# Fitting a nanobody to the helices of YtrA

How does a binder grip a surface where small hydrocarbon side chains lie among charged and polar ones? It must cover the greasy groups without stranding the polar groups away from water. That is the problem posed by this largely helical site on the HTH-type transcriptional repressor YtrA.

Every structure and binding effect described here is computed, not measured.

The target sequence: MPWDFADGLPIWRQIAVRIKSDVAGGRLVPGEKIASVRDLAVQAGVNPNTMQRALAQLEQEGILRTERTSGRYVTEDAAVLEVLRGQLASGIIADLYCKLRAIGMDDDQIVAAVAAWKDEG

The starting nanobody: QLQLVESGGGLVQAGGSLRLSCTASGSTVFMGWFRQGPGKEREFVAYINVENGITYYADSVKGRFTISRDNAKNTLYLQMNSLKSEDTAVYYCAATESPDDIRIVWGKGTRVTVSS

Co-folded model of the target and the binder:
């Protein structure tokens, strides 16, 4: 199934965020070889140039590394992985506070709710 | 080009304290400390989100180290208490400049030696 993209943000940025989430969450593990640009573009339902732009950005950030003739791999650099997790987590927390404040919770109520949360799944 | 300058390293006896400082030459989004002990890989110590002040610590330093930031001075601090010999390392300040790009800018490091 093709990937689902929101309006209002460039598609290549949404691709980059999705891959970052997969790396931080462990769906893509450190040192894992990434599928080719062509295969990823087919999976995502995007133009290969759009996929290439997203992958180039991830290389520039140090999240992916290129092996000369072998392809692209998820970084094994622990510093990059820790920064990535922290940055993604911080964004999620900021969004959580924003949304809960909009329904009238103060900061103490938010902290208490998060601390009491149990996955009822 | 963002530059990071660390200071405050030195020799200290086990159980002692040190405070590290890192001054940034420009805007930052995240700032943190990493360290590299003799013969070891660089490891995470602590992070602070500059905008909202949320902090993160490695398990090995929780309760002993405190990260903080003085926004007016654009300076990151690491208060290190109850130091142990395994805390011996070169400590590196690290920062990112943009919420959309996690490229890390590194300081040159400051050496901390904890003697028995």

Numbering runs sequentially along each chain and follows no antibody scheme. The site includes target residues A79 to A94 and a neighbouring patch around Q60, E61 and I63. Each variant is made from, and compared with, the best design so far, which we call the working design.

## I104L

Problem: Binder I104, in the CDR3 loop, rests against target A79, V80 and V83. Tell me whether I104L leaves predicted binding better or worse.

Solution: Far worse, so we keep the starting design. The complex cannot be modelled reliably, which leaves no new contacts to inspect. Leucine matches isoleucine in size but branches farther from the backbone, so shape may matter here.

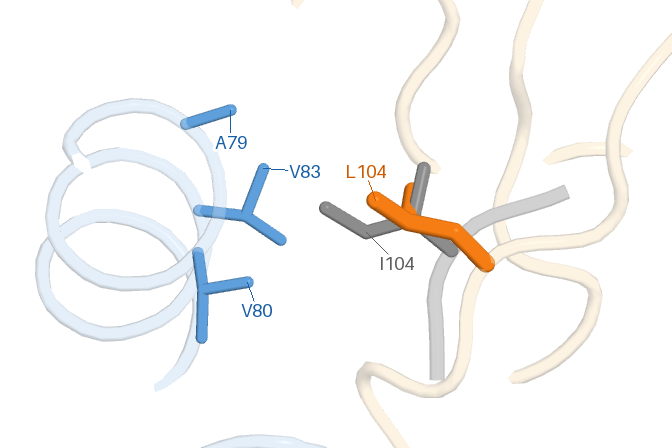
I104L beside target A79, V80 and V83, with the old side chain in gray, the new one in orange and target residues in blue. In every panel, a dashed line is a polar contact in that particular model; only those that persist from model to model count as bonds in the text.

## Y56F

Problem: Binder Y56, on the strand following the CDR2 loop, makes no lasting contact with the target. Does binding survive Y56F intact?

Solution: Yes, and it is predicted to improve, so F56 joins the working design. The ring now lies against target A89 and S90. Without its hydroxyl, it is probably easier to withdraw from water and settle on the helix.

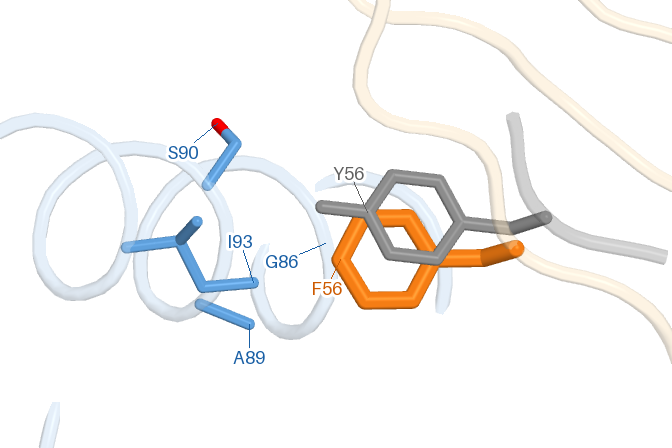
Y56F beside target G86, A89, S90 and I93.

## D101S

Problem: Binder D101, in CDR3, touches target E61, placing negative charges close together. Does the D101S variant enhance binding?

Solution: No, it reduces predicted binding, and D101 stays. Serine still touches E61, and binder I102 gains contact with target V83. With the apparent repulsion gone as well, the contacts do not explain the loss.

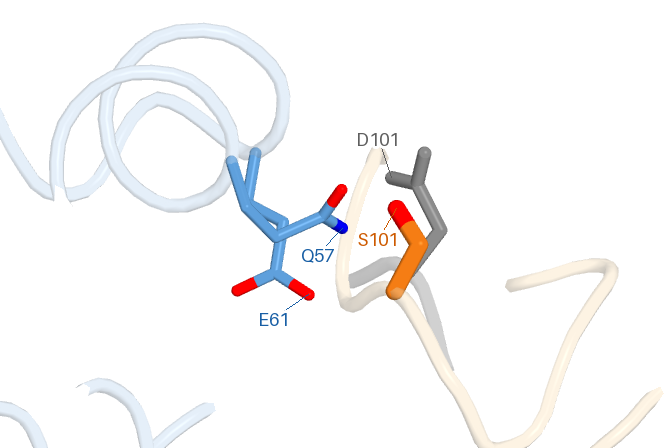
D101S beside target Q57 and E61.

## I104L

Problem: With F56 in place, binder I104 still covers target A79, V80 and V83. Would you say I104L tends to improve or spoil binding in this setting?

Solution: It spoils predicted binding badly, and we keep I104. Leucine holds on to V83 alone, which suggests that its branching fits poorly against A79 and V80.

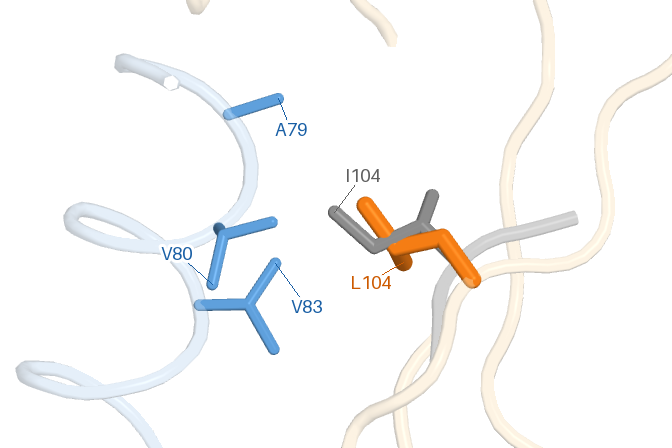
I104L beside target A79, V80 and V83.

## P99T

Problem: Binder P99, in CDR3, only grazes target Q87. Would the P99T variant outcompete the working design?

Solution: Plausibly not; the predictions look evenly matched, and P99 stays. Threonine brushes target K20 and Q87. Neither side chain buries much, and the loop apparently manages without proline's rigidity.

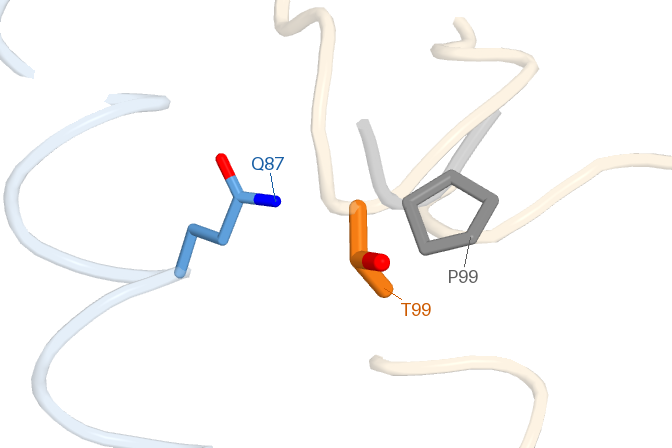
P99T beside target Q87.

## I102V

Problem: Binder I102, in CDR3, contacts target E61, I63 and L84, and its backbone hydrogen-bonds to E61. Does I102V leave binding better or worse?

Solution: Neither; modelled binding is about equal, so we keep I102. Valine preserves the hydrogen bond and sits against target I63, V83 and L84, while binder D100 gains a backbone hydrogen bond to target K20. These adjustments may offset the shorter side chain.

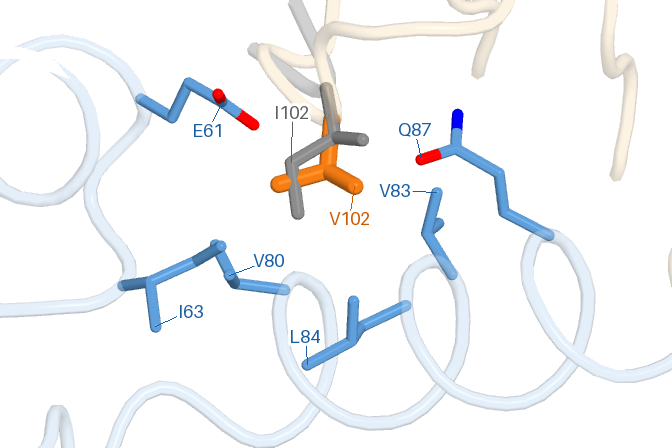
I102V beside target E61, I63, V83 and L84.

## F56L

Problem: The ring of binder F56 lies on target A89 and S90. Does binding survive F56L intact?

Solution: No, it is predicted to weaken, and F56 stays. Leucine loses those contacts and merely skims target G86. Being hydrophobic seems insufficient here; the position probably needs the reach of a ring, without tyrosine's polar tip.

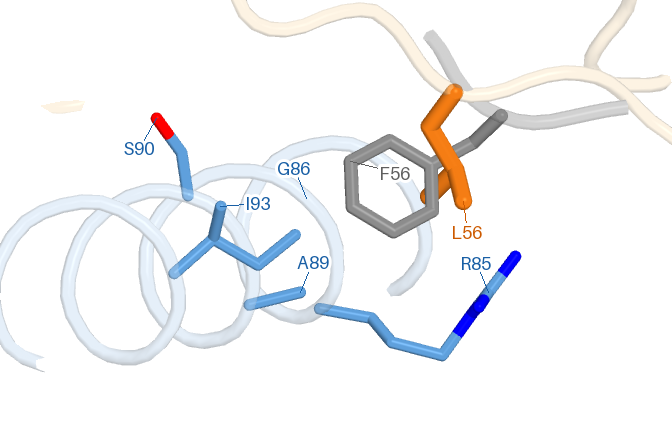
F56L beside target G86, A89 and S90.

## D101K

Problem: Binder D101 sits against the likewise negative target E61, and D101K reverses its charge. Does this variant enhance binding?

Solution: No, computed binding falls, so we retain D101. Lysine touches target Q60 and E61 but forms no salt bridge, and binder I102 picks up target V83. These contacts give no clear reason for the decline, but they remind us that nearby opposite charges need not pair.

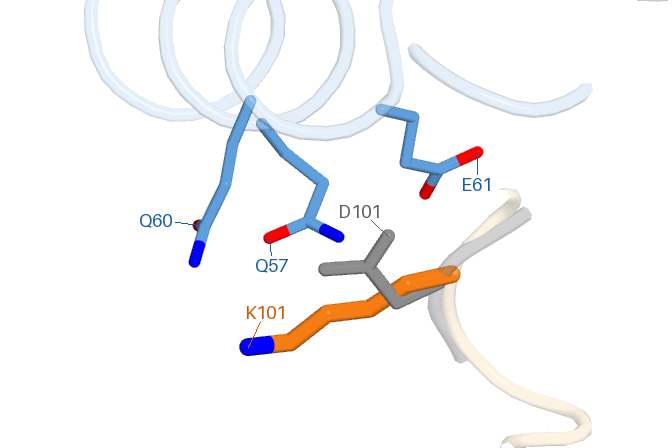
D101K beside target Q57, Q60 and E61.

## Y47L

Problem: Binder Y47, on the strand leading into CDR2, presses on target E82 and G86 and hydrogen-bonds to their backbone. Could you tell me whether Y47L tends to improve or spoil binding?

Solution: It improves predicted binding, and L47 enters the working design. Leucine gives up the tyrosine's contacts and meets target V83, as binder I102 now does too. Covering this valine plausibly outweighs the lost hydrogen bonds, whose net worth can be small because water offers the same bonds.

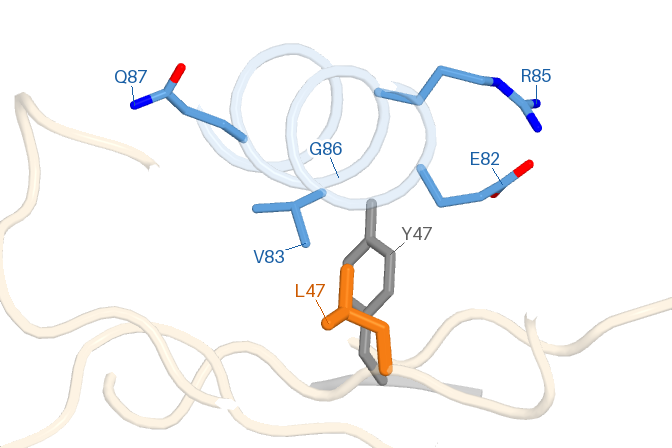
Y47L beside target E82, V83 and G86.

## F56L and T96P

Problem: Binder F56 now rests on target G86 and A89, while binder T96, early in CDR3, just reaches target V83. Would a variant with F56L and T96P outcompete the working design?

Solution: No, it is predicted to lose by a wide margin, and we take neither mutation. No dependable bound structure emerges. F56L was unfavourable alone, and proline may add to that by distorting CDR3, but this variant cannot separate their effects.

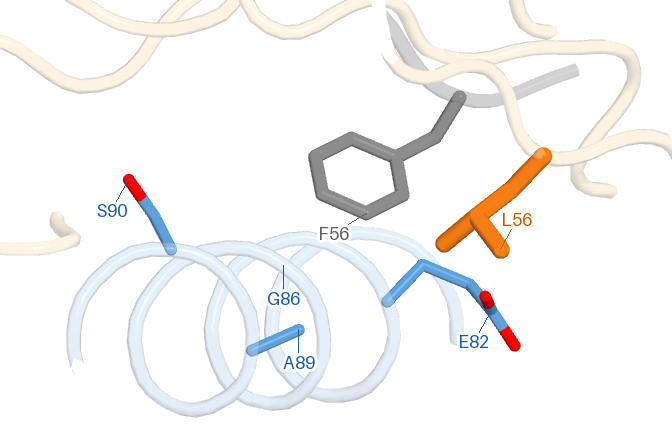
F56L beside target E82, G86, A89 and S90.

## F30L and N52Q

Problem: Binder F30, in CDR1, contacts target G86 and Q87, and binder N52, in CDR2, lightly touches target S90. Tell me whether F30L with N52Q leaves binding better or worse.

Solution: Better, by prediction, and both mutations carry forward. L30 meets target V83 and Q87, while Q52 grazes target A94. Binder F34 gains contact with V83 as binder I102 loses it, and binder N49 loses its hydrogen bond to S90. Repacking around V83 may explain the gain, though neither mutation can claim it alone.

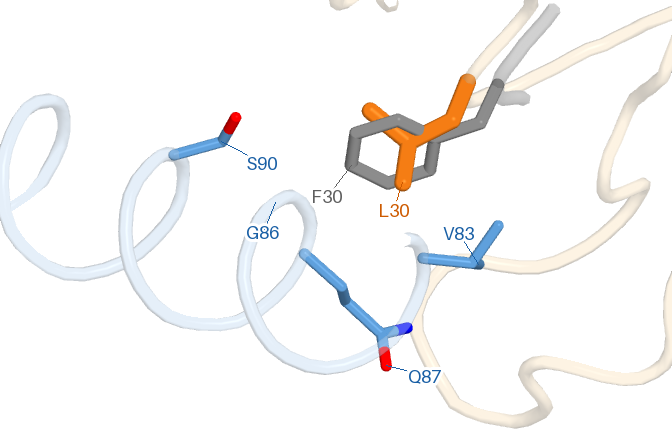
F30L beside target V83, G86, Q87 and S90.

## I104L

Problem: Binder L30 and L47 now flank target V83, and binder I104 still touches target A79, V80 and V83. Does binding survive I104L intact here?

Solution: No, it weakens in the model, so I104 stays. Leucine reaches A79 and V83 but misses V80. Binder F34 also lets go of target E82, and binder I54 of target S90, suggesting that a local misfit shifts the wider interface.

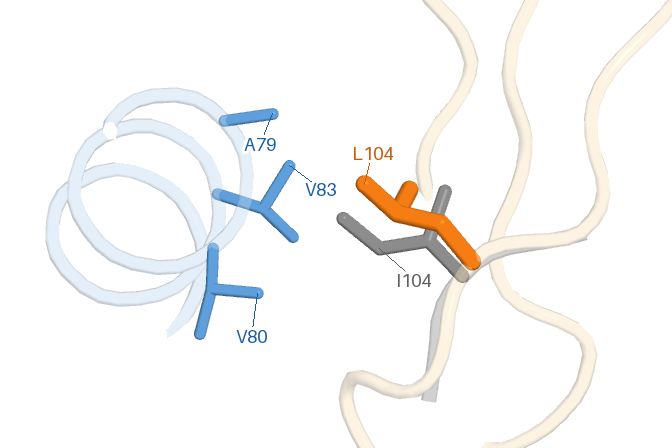
I104L beside target A79, V80 and V83.

## F56M and I104L

Problem: Binder F56 covers target G86 and A89, and binder I104 covers target A79, V80 and V83. Does combining F56M with I104L enhance binding?

Solution: No, predicted binding drops, and the working design stands. M56 lies on target R85 and G86, while L104 keeps only V83. Binder N49 and Q52 gain hydrogen bonds to target S90, but binder F34 loses target E82 and V83. The new bonds apparently fail to repay the lost packing. I104L is a likely contributor, and the effect of F56M alone is unknown.

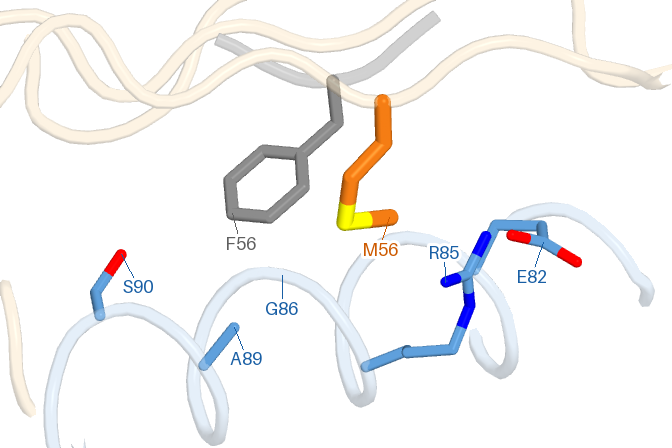
F56M beside target R85, G86 and A89.

## I102A

Problem: Binder I102 touches target E61, I63, L84 and Q87, with its backbone hydrogen-bonded to E61. Do you expect I102A to improve or spoil binding?

Solution: It seems to do neither in the prediction, and I102 remains. Alanine keeps only the hydrogen bond, and binder R103 loses contact with E61. However, binder L30 gains target G86, and the backbones of binder S98 and D100 bond to target Q87 and K20, respectively. Either these gains compensate, or the isoleucine side chain contributes less than its contacts suggest.

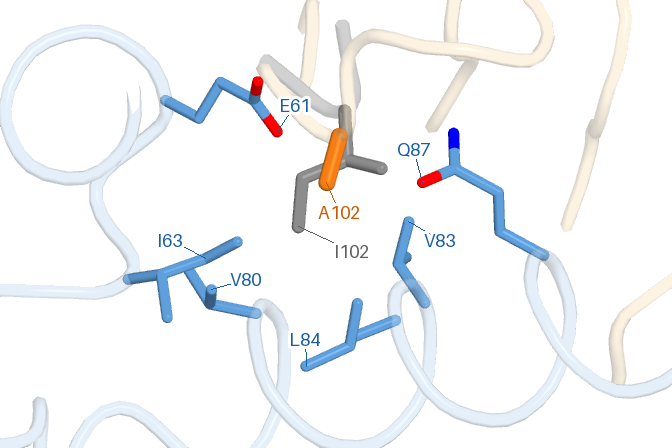
I102A beside target E61, I63, L84 and Q87.

## I104Y

Problem: I104Y puts an aromatic ring where binder I104 meets target A79, V80 and V83. Would this variant outcompete the working design?

Solution: No, it is expected to lose heavily, and we keep I104. The binder cannot be placed on the target with any assurance. Tyrosine is probably too bulky for a spot where even leucine fits poorly.

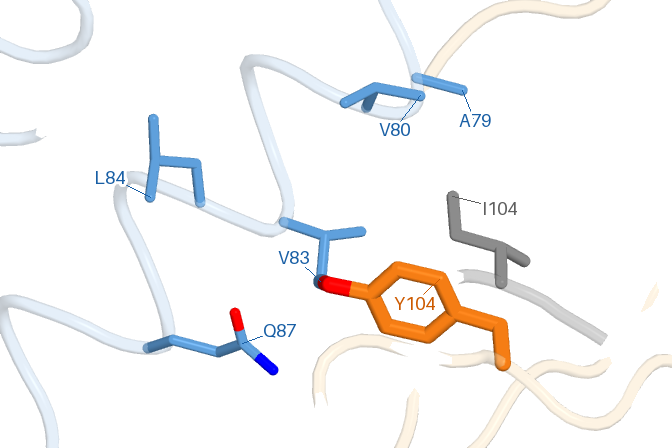
I104Y beside target A79, V80, V83 and L84.

## D101H

Problem: Binder D101 still lies against the negative charge of target E61. Tell me whether D101H leaves binding better or worse.

Solution: Worse, as computed, so D101 stays. Histidine still touches E61. Among the shifts elsewhere, binder R42 gains a salt bridge to target D77, while binder I102 trades packing against target E61 and Q87 for V83. The contacts offer no common explanation for serine, lysine and histidine all faring worse; perhaps aspartate helps to shape the loop.

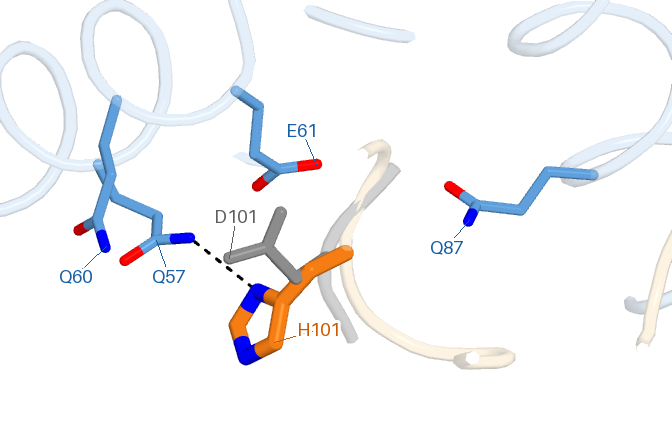
D101H beside target Q57, Q60, E61 and Q87.

## F30L, Y47L, N52Q and Y56F together

The best design overall carries these four mutations. It is predicted to bind far better than the starting nanobody, and its interface is modelled with confidence.

Its sequence: QLQLVESGGGLVQAGGSLRLSCTASGSTVLMGWFRQGPGKEREFVALINVEQGITFYADSVKGRFTISRDNAKNTLYLQMNSLKSEDTAVYYCAATESPDDIRIVWGKGTRVTVSS

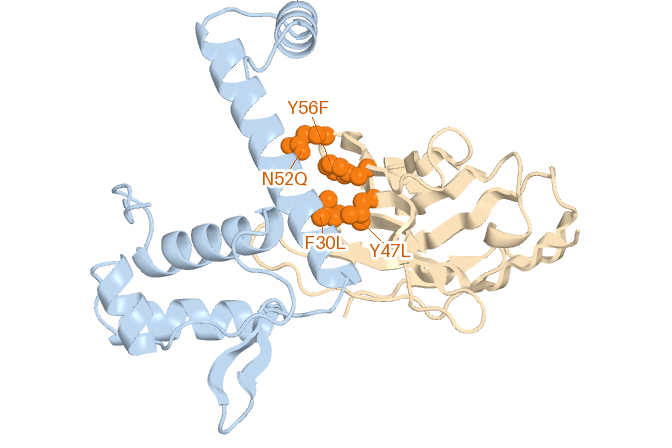
The whole final complex, with the target in pale blue, the binder in pale orange and the side chains changed by F30L, Y47L, N52Q and Y56F as orange spheres.

So what does this target want from a binder? The predictions favor closely fitted hydrophobic side chains around target V83, supplied by binder L30, F34, L47 and I104. Isoleucine at 104 also reaches target A79 and V80, with binder W106 joining it on A79 and binder F44 resting on target E82. Farther along the helix, they favor phenylalanine at binder position 56, over target G86 and A89, while binder I54 covers target S90 and I93.

Beside target E61, the predictions favor aspartate at binder position 101 despite the like charges. Position 102 tolerates valine or alanine, both of which preserve its backbone hydrogen bond, and position 99 accepts threonine.

They argue against leucine or tyrosine at binder position 104, leucine or tyrosine at 56, and serine, lysine or histidine at 101. On this surface, an added hydrogen bond or a relieved charge clash is a poor guide to predicted binding, and the fit of nonpolar side chains against the helix appears to be a better one.